# A nanobody against a Listeria acyl carrier protein

The landmark of this site was a serine at the start of a helix, just after an aspartate. In acyl carrier proteins, that conserved serine is the attachment point for the phosphopantetheine arm. The target here was an acyl carrier protein from Listeria, and the binder was a nanobody of 115 residues. Every structure and binding effect below was predicted by computation, and none was measured.

Target sequence: MDNLKGQQVFLTLKEFIVDIIGEDVAEFIEIAPSSRFVQDLEMDSIQIVVFAEKVKKEYDMSTKFVGWISKKSMRKIMNMTVGDVVEFIVHKQ

Starting nanobody: QVQLVESGGGLVQAGGSLRLSCAASGFTDVILVMAWYRQAPGKEREWVAAIATLGGRTKYADSVKGRFTISRDNAKNTVYLQMNSLKPEDTAVYYCYVNSDEGYWGQGTQVTVSA

In silico complex, binder last:
Amino acid sequence: MDNLKGQQVFLTLKEFIVDIIGEDVAEFIEIAPSSRFVQDLEMDSIQIVVFAEKVKKEYDMSTKFVGWISKKSMRKIMNMTVGDVVEFIVHKQ
Amino acid sequence: QVQLVESGGGLVQAGGSLRLSCAASGFTDVILVMAWYRQAPGKEREWVAAIATLGGRTKYADSVKGRFTISRDNAKNTVYLQMNSLKPEDTAVYYCYVNSDEGYWGQGTQVTVSA
Repeated sequence: MDNLKGQQVFLTLKEFIVDIIGEDVAEFIEIAPSSRFVQDLEMDSIQIVVFAEKVKKEYDMSTKFVGWISKKSMRKIMNMTVGDVVEFIVHKQ
Repeated sequence: QVQLVESGGGLVQAGGSLRLSCAASGFTDVILVMAWYRQAPGKEREWVAAIATLGGRTKYADSVKGRFTISRDNAKNTVYLQMNSLKPEDTAVYYCYVNSDEGYWGQGTQVTVSA
């Protein structure tokens, strides 16, 4: 994620993640493009749905974004990174 | 075709227990969240409990904490609500909710708690 647009999207997603996991937790964990929602950020599927709703509202990506996540296997969801979502948003403009 | 079939509702005296079930079928996309909502006469539908299908985390409305337990059977895509120490205020139609590619609602099951 090396372009200015991708960096701006990442910072917005980081804010959403901090809101969801709490500022206290966020102080002790690195949130980077390589961070996996499940394995690194320890988010459960309720928190992932909340994150998806924030993304939907911010970028107007209703059915495309939720559909993109729900079509993945559970294994792929467990390995999904913040950077994967940044790439998805940037590609959909 | 997606279907949500609730069961287990009925009439029970205050202090009693009921167990609600919701069988989810026909889903081709991953189910992310299963939950229960309720709607009492003259009130808005309110959230009761939710369970994450990934991670297994459970969450409860303050009004039911310690009395209600949500659980699921991973093999059957079935979610349960164990309702203990029931109060007349728990009287409502209880709805199953499943979040997958979209949000899906069951038709509801009536729970009536008599004084």

Residues were numbered sequentially along each chain, without an antibody numbering scheme. The landmark was the target's Ser45, flanked by Asp44 and Ile46. In the starting model, the binder's CDR2 loop lay against these residues, CDR1 reached from Ser45 across to the target's Ser70, and CDR3 touched the target's Val49. Each step made one swap in the incumbent, the best design up to that point.

## The leucines around Ser45

Given L54S, in CDR2, the binder was predicted to bind far worse than the starting design. The binder's Leu54 had nestled among the target's Val38, Ser45, Met74 and Met78, while its backbone hydrogen-bonded to Ser45. The serine variant could not be placed reliably, so its contacts were unknown. A small polar side chain would probably have left this oily hollow unfilled.

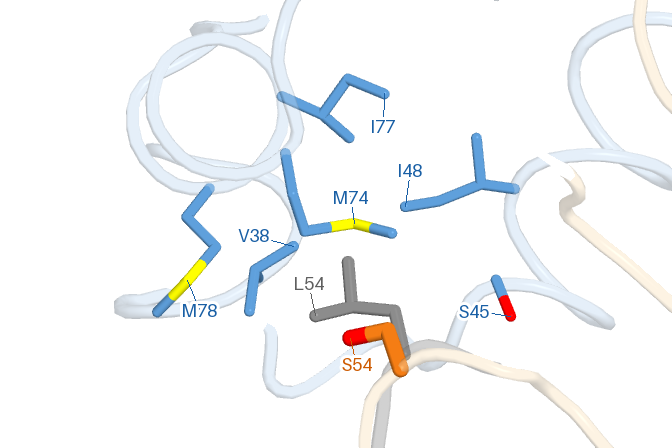
L54S laid onto the earlier design's pose near the target's Val38, Ser45, Met74 and Met78, with the old side chain gray, the new one orange and target residues blue. Only one of the repeated predictions is pictured each time, with dashes for its possible hydrogen bonds; the text follows the consensus of the predictions, so the two can differ.

Engagement of the target by the L32I variant was predicted to wane sharply. In CDR1, Leu32 had rested against the target's Ser45 and Val49 and made a backbone hydrogen bond to Ser45. No trustworthy arrangement emerged with isoleucine. It matches leucine in size but branches closer to the backbone, so shape was the likely problem.

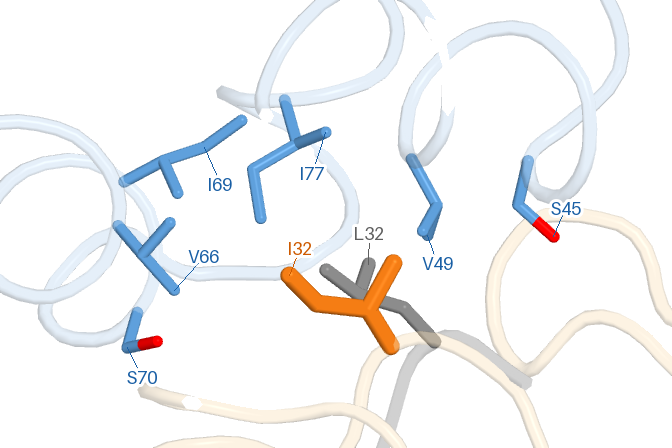
L32I with the target's Ser45, Val49, Val66 and Ser70.

## Val49 and the edge of CDR2

In the prediction, N99E appeared favorable to binding, and it was carried forward as the new incumbent. This CDR3 position touched the target's Val49 both before and after the swap. Glutamate brought a negative charge near the target's Glu53, which would normally be a cost, while the binder's Asp101 gained a backbone hydrogen bond to the target's Ser70. The benefit may have come from a small shift of the loop.

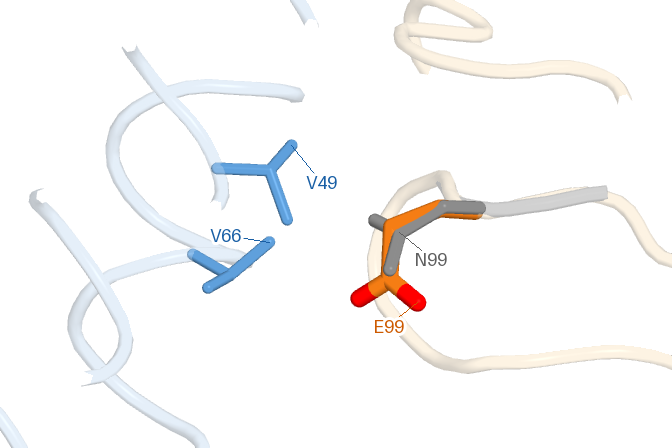
N99E with the target's Val49 and Val66.

Following G55Y, the target was expected to be bound far worse than by the incumbent. The binder's Gly55, in CDR2, had only grazed the target's Asp44, and the tyrosine variant's placement was too uncertain to read. Glycine allows backbone angles that other residues resist, and the loop may have needed that freedom beside Leu54.

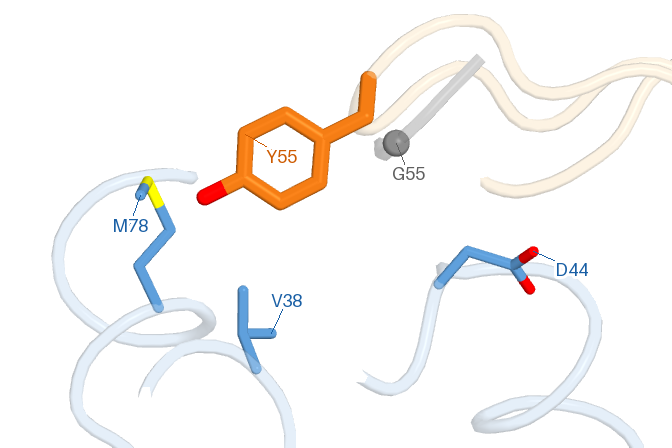
G55Y with the target's Val38, Asp44 and Met78.

With E99T, the binder was predicted to bind about as well as the incumbent, so Glu99 stayed. Threonine kept the contact with the target's Val49 and removed the like-charge pairing with Glu53, and the binder's Glu102 gained a salt bridge to the target's Lys64. Neither change yielded a net gain. The tie suggested that position 99 did not require a negative charge.

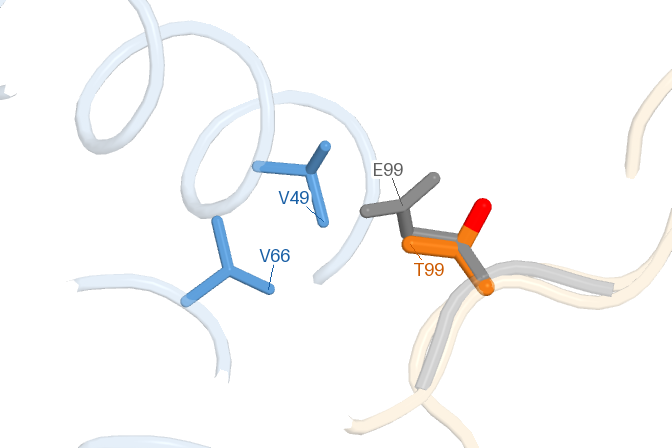
E99T with the target's Val49 and Val66.

## CDR2 against the start of the helix

Modelled engagement by the L54R variant fell steeply. The binder gave up the leucine that had contacted the target's Val38, Met74 and Met78, and no dependable complex was found. Arginine is long enough to reach into the hollow, but its charge is costly to bury. Together with the serine result, this pointed to a need for a nonpolar side chain.

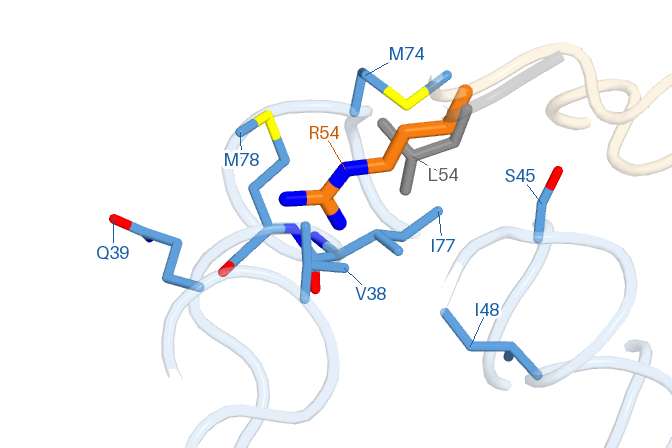
L54R laid onto the earlier design's pose, with the target's Val38, Ser45, Met74 and Met78.

A52I, placed in the incumbent, seemed strongly unfavorable to predicted binding. The binder's Ala52, in CDR2, had sat against the target's Asp44, Ser45 and Ile46. The isoleucine variant had no convincing placement. Where a lone methyl group already reached the target, a larger side chain probably had nowhere to go.

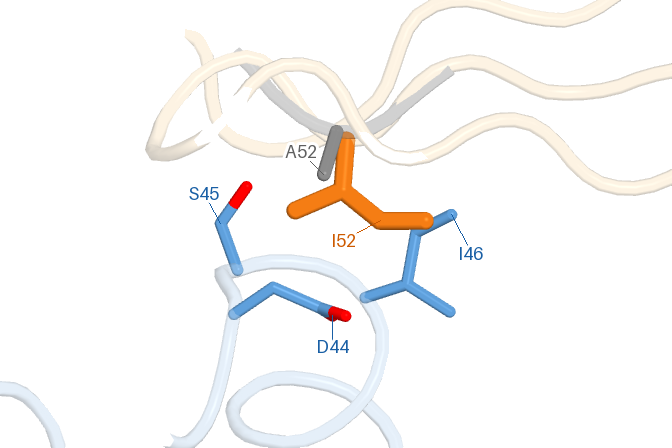
A52I laid onto the earlier design's pose, with the target's Asp44, Ser45 and Ile46.

## CDR3 and the surface around Ser70

After S100F, the target was predicted to be bound worse than by the incumbent. The binder's Ser100 had just brushed the target's Val66 and Ser70. Phenylalanine leaned firmly on Ser70, but the binder's Asp29 lost both its contact with that serine and its salt bridge to the target's Lys71. The ring seemed to displace a neighbor while gaining only a small polar partner.

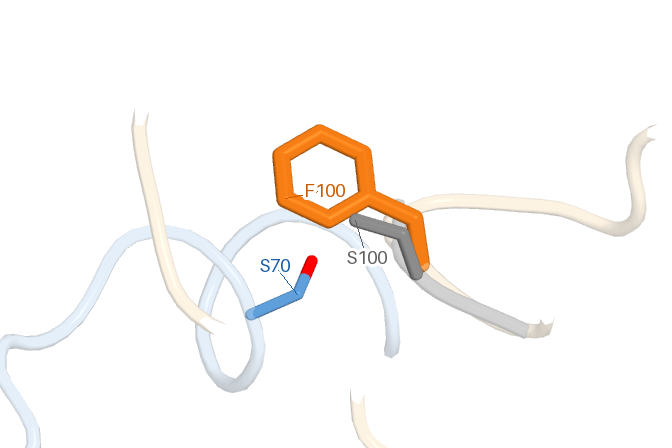
S100F with the target's Ser70.

Given D101W, the binder was expected to bind far better, and this variant became the incumbent. Asp101, in CDR3, had offered only a backbone hydrogen bond to the target's Ser70. Tryptophan lay against the target's Ile48, Ala52, Phe65, Ile69 and Ile77, and its backbone hydrogen-bonded to Lys56. Covering this nonpolar pocket with a broad ring was the likely source of the gain.

The rest of the binder adjusted too. Its Val30 reached the target's Met74 and its Glu102 reached Val66, while Asp29 lost the salt bridge and side-chain contact with Lys71 and Val30 lost its backbone hydrogen bond to Ser70. The new nonpolar contacts apparently outweighed these losses.

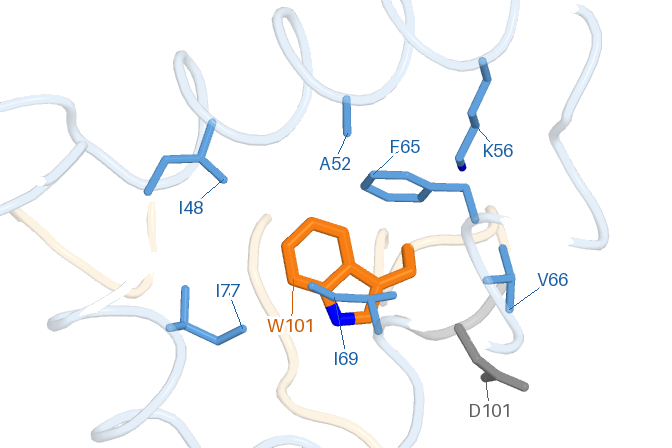
D101W with the target's Ile48, Ala52, Lys56, Phe65, Ile69 and Ile77.

## The rim at Asp44 and Ile46

Engagement by the G55N variant was computed to weaken greatly. Like glycine, asparagine scarcely met the target's Asp44. The binder's Lys59 gained a salt bridge to Asp44, but its Leu54 lost contact with Val38 and the backbone-to-backbone hydrogen bond with Ser45. As with tyrosine, replacing the glycine may have distorted the loop that held Leu54.

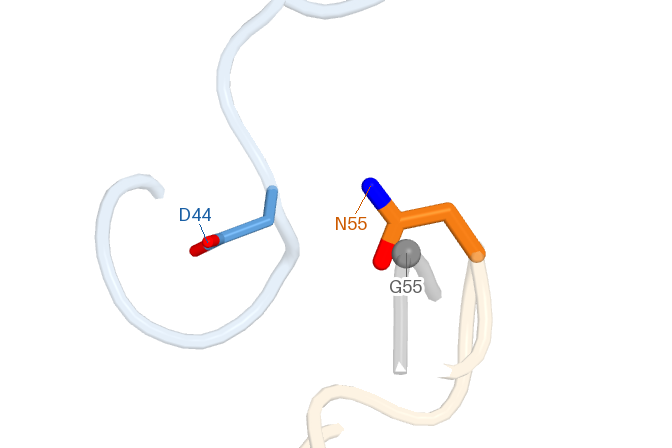
G55N with the target's Asp44.

K59F appeared highly unfavorable to binding in the model. Both lysine and phenylalanine touched the target's Ile46 from this CDR2 position. Elsewhere, the binder's Val33 parted from the target's Val49, Arg57 stopped resting against Asp44, and Trp101 lost Phe65. A rigid ring beside an isoleucine is chemically reasonable, but here it seemed to unsettle the wider fit.

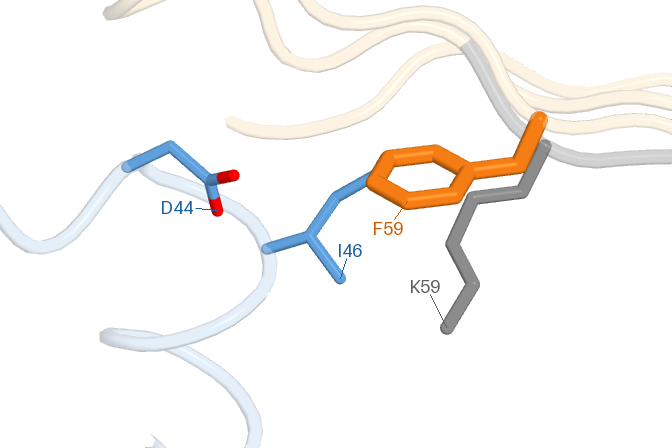
K59F with the target's Asp44 and Ile46.

## The face from Ser45 to Val49

Following L32V, predicted binding was far poorer than the incumbent's. The binder's Leu32 had spanned the target's Ser45 and Val49, and the valine variant could not be positioned with any assurance. Valine is shorter than leucine and, like isoleucine, branches next to the backbone. Both results suggested that nonpolar character alone was insufficient here.

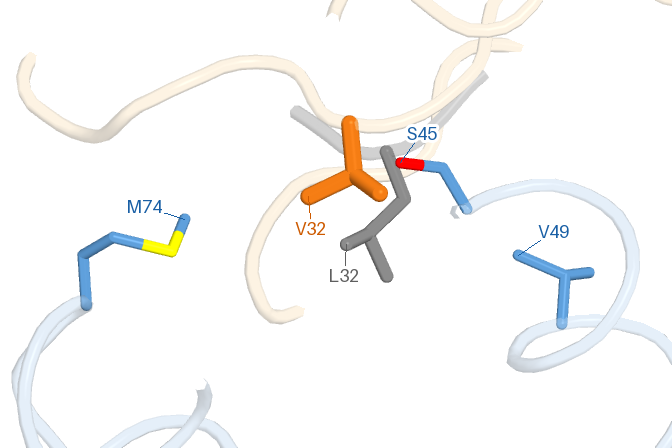
L32V with the target's Ser45, Val49 and Met74.

With T53G, the binder was predicted to hold the target much less well. This CDR2 position kept its backbone hydrogen bond to the target's Ser45, so the contacts did not explain the drop. Threonine may have stiffened the loop in a way that glycine could not.

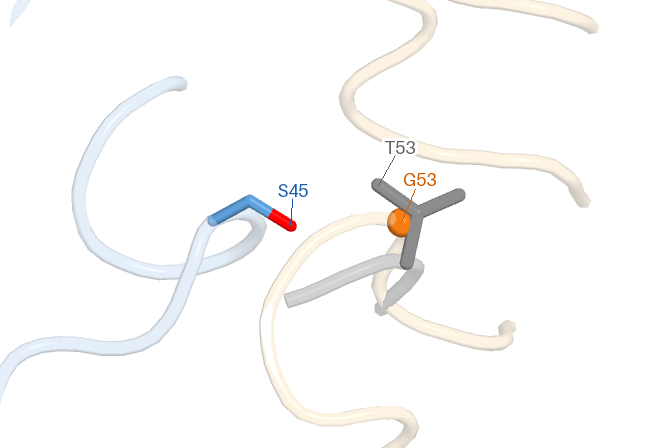
T53G with the target's Ser45.

Computed engagement by the E99F variant declined sharply. Phenylalanine still touched the target's Val49 and removed the like charge near Glu53. However, the binder's Val33 lost Val49, and Trp101 lost the target's Ile48 and Ala52. Glutamate and threonine had both been accommodated, so the bulky ring probably interfered with the seating of its neighbors.

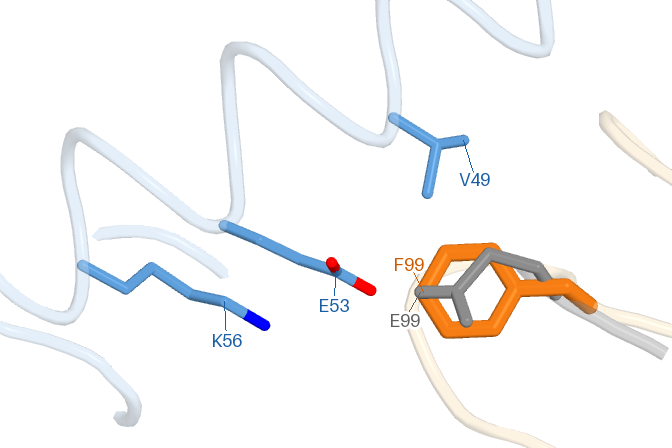
E99F with the target's Val49, Glu53 and Lys56.

A52V seemed very unfavorable to modelled binding. In this incumbent, the binder's Ala52 touched the target's Asp44 and Ile46. Valine gave no credible bound arrangement, which suggested that even a modest increase in size was too much.

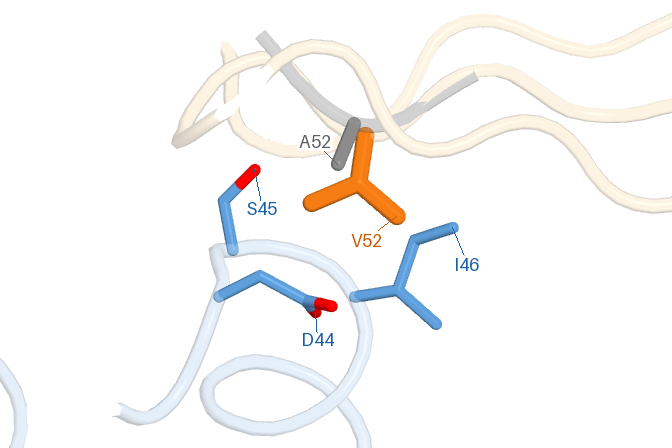
A52V laid onto the earlier design's pose, with the target's Asp44, Ser45 and Ile46.

After A52Y, the target was expected to be bound far less well than by the incumbent. A large ring replaced the methyl group beside the target's Asp44 and Ile46, and again the complex remained unresolved. Tyrosine lacks the early branch of valine and isoleucine, so bulk was the simplest explanation for all three results.

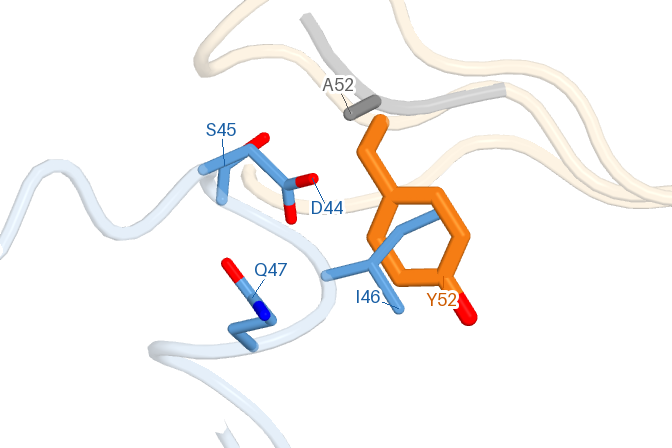
A52Y laid onto the earlier design's pose, with the target's Asp44, Ser45, Ile46 and Gln47.

## CDR1 beside Ser70

Given D29S, the binder was predicted to bind better, and the swap was kept. The binder's Asp29 had touched the target's Ser70 and hydrogen-bonded to it and to the backbone of Lys71. Serine stayed against Ser70 and bonded to its backbone instead, while Trp101 lost contact with the target's Phe65. The contacts did not clearly account for the gain. With the Lys71 salt bridge already gone, a neutral hydroxyl may have been easier to shield from water than a carboxylate.

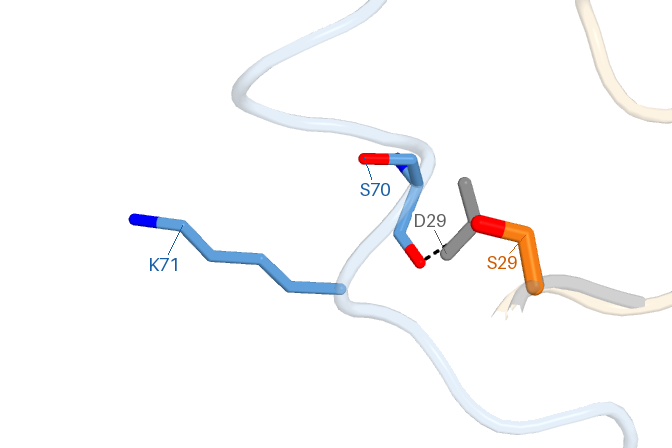
D29S with the target's Ser70 and Lys71.

## What this target wants from a binder

The best design overall carried N99E, D101W and D29S. It was predicted to bind far better than the starting nanobody, and its interface was modelled with confidence.

Final nanobody: QVQLVESGGGLVQAGGSLRLSCAASGFTSVILVMAWYRQAPGKEREWVAAIATLGGRTKYADSVKGRFTISRDNAKNTVYLQMNSLKPEDTAVYYCYVESWEGYWGQGTQVTVSA

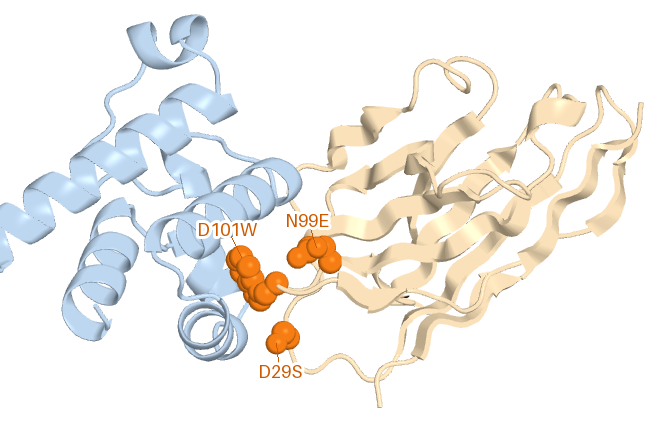
The whole final complex, with the target pale blue, the binder pale orange and the side chains that differ from the start as orange spheres.

The predictions favored nonpolar anchors on either side of the target's Ser45 helix. The binder's Leu54 filled the hollow by Val38 and Met78, and its Trp101, the largest gain, covered the target's Ile48, Ala52, Val66, Ile69 and Ile77. Between them, the backbones of the binder's Leu32, Thr53 and Leu54 hydrogen-bonded to Ser45.

Around those anchors, the predictions favored keeping the binder's leucine at 32, alanine at 52, threonine at 53, glycine at 55 and lysine at 59. Glutamate or threonine suited position 99, and a small neutral serine suited position 29 once Trp101 was present.

They disfavored polar or charged side chains at binder position 54, early branching at 32, added bulk at 52 or 55, glycine at 53, and phenylalanine at 59, 99 or 100. An aromatic ring helped predicted binding only where the target offered a nonpolar pocket with room to receive it.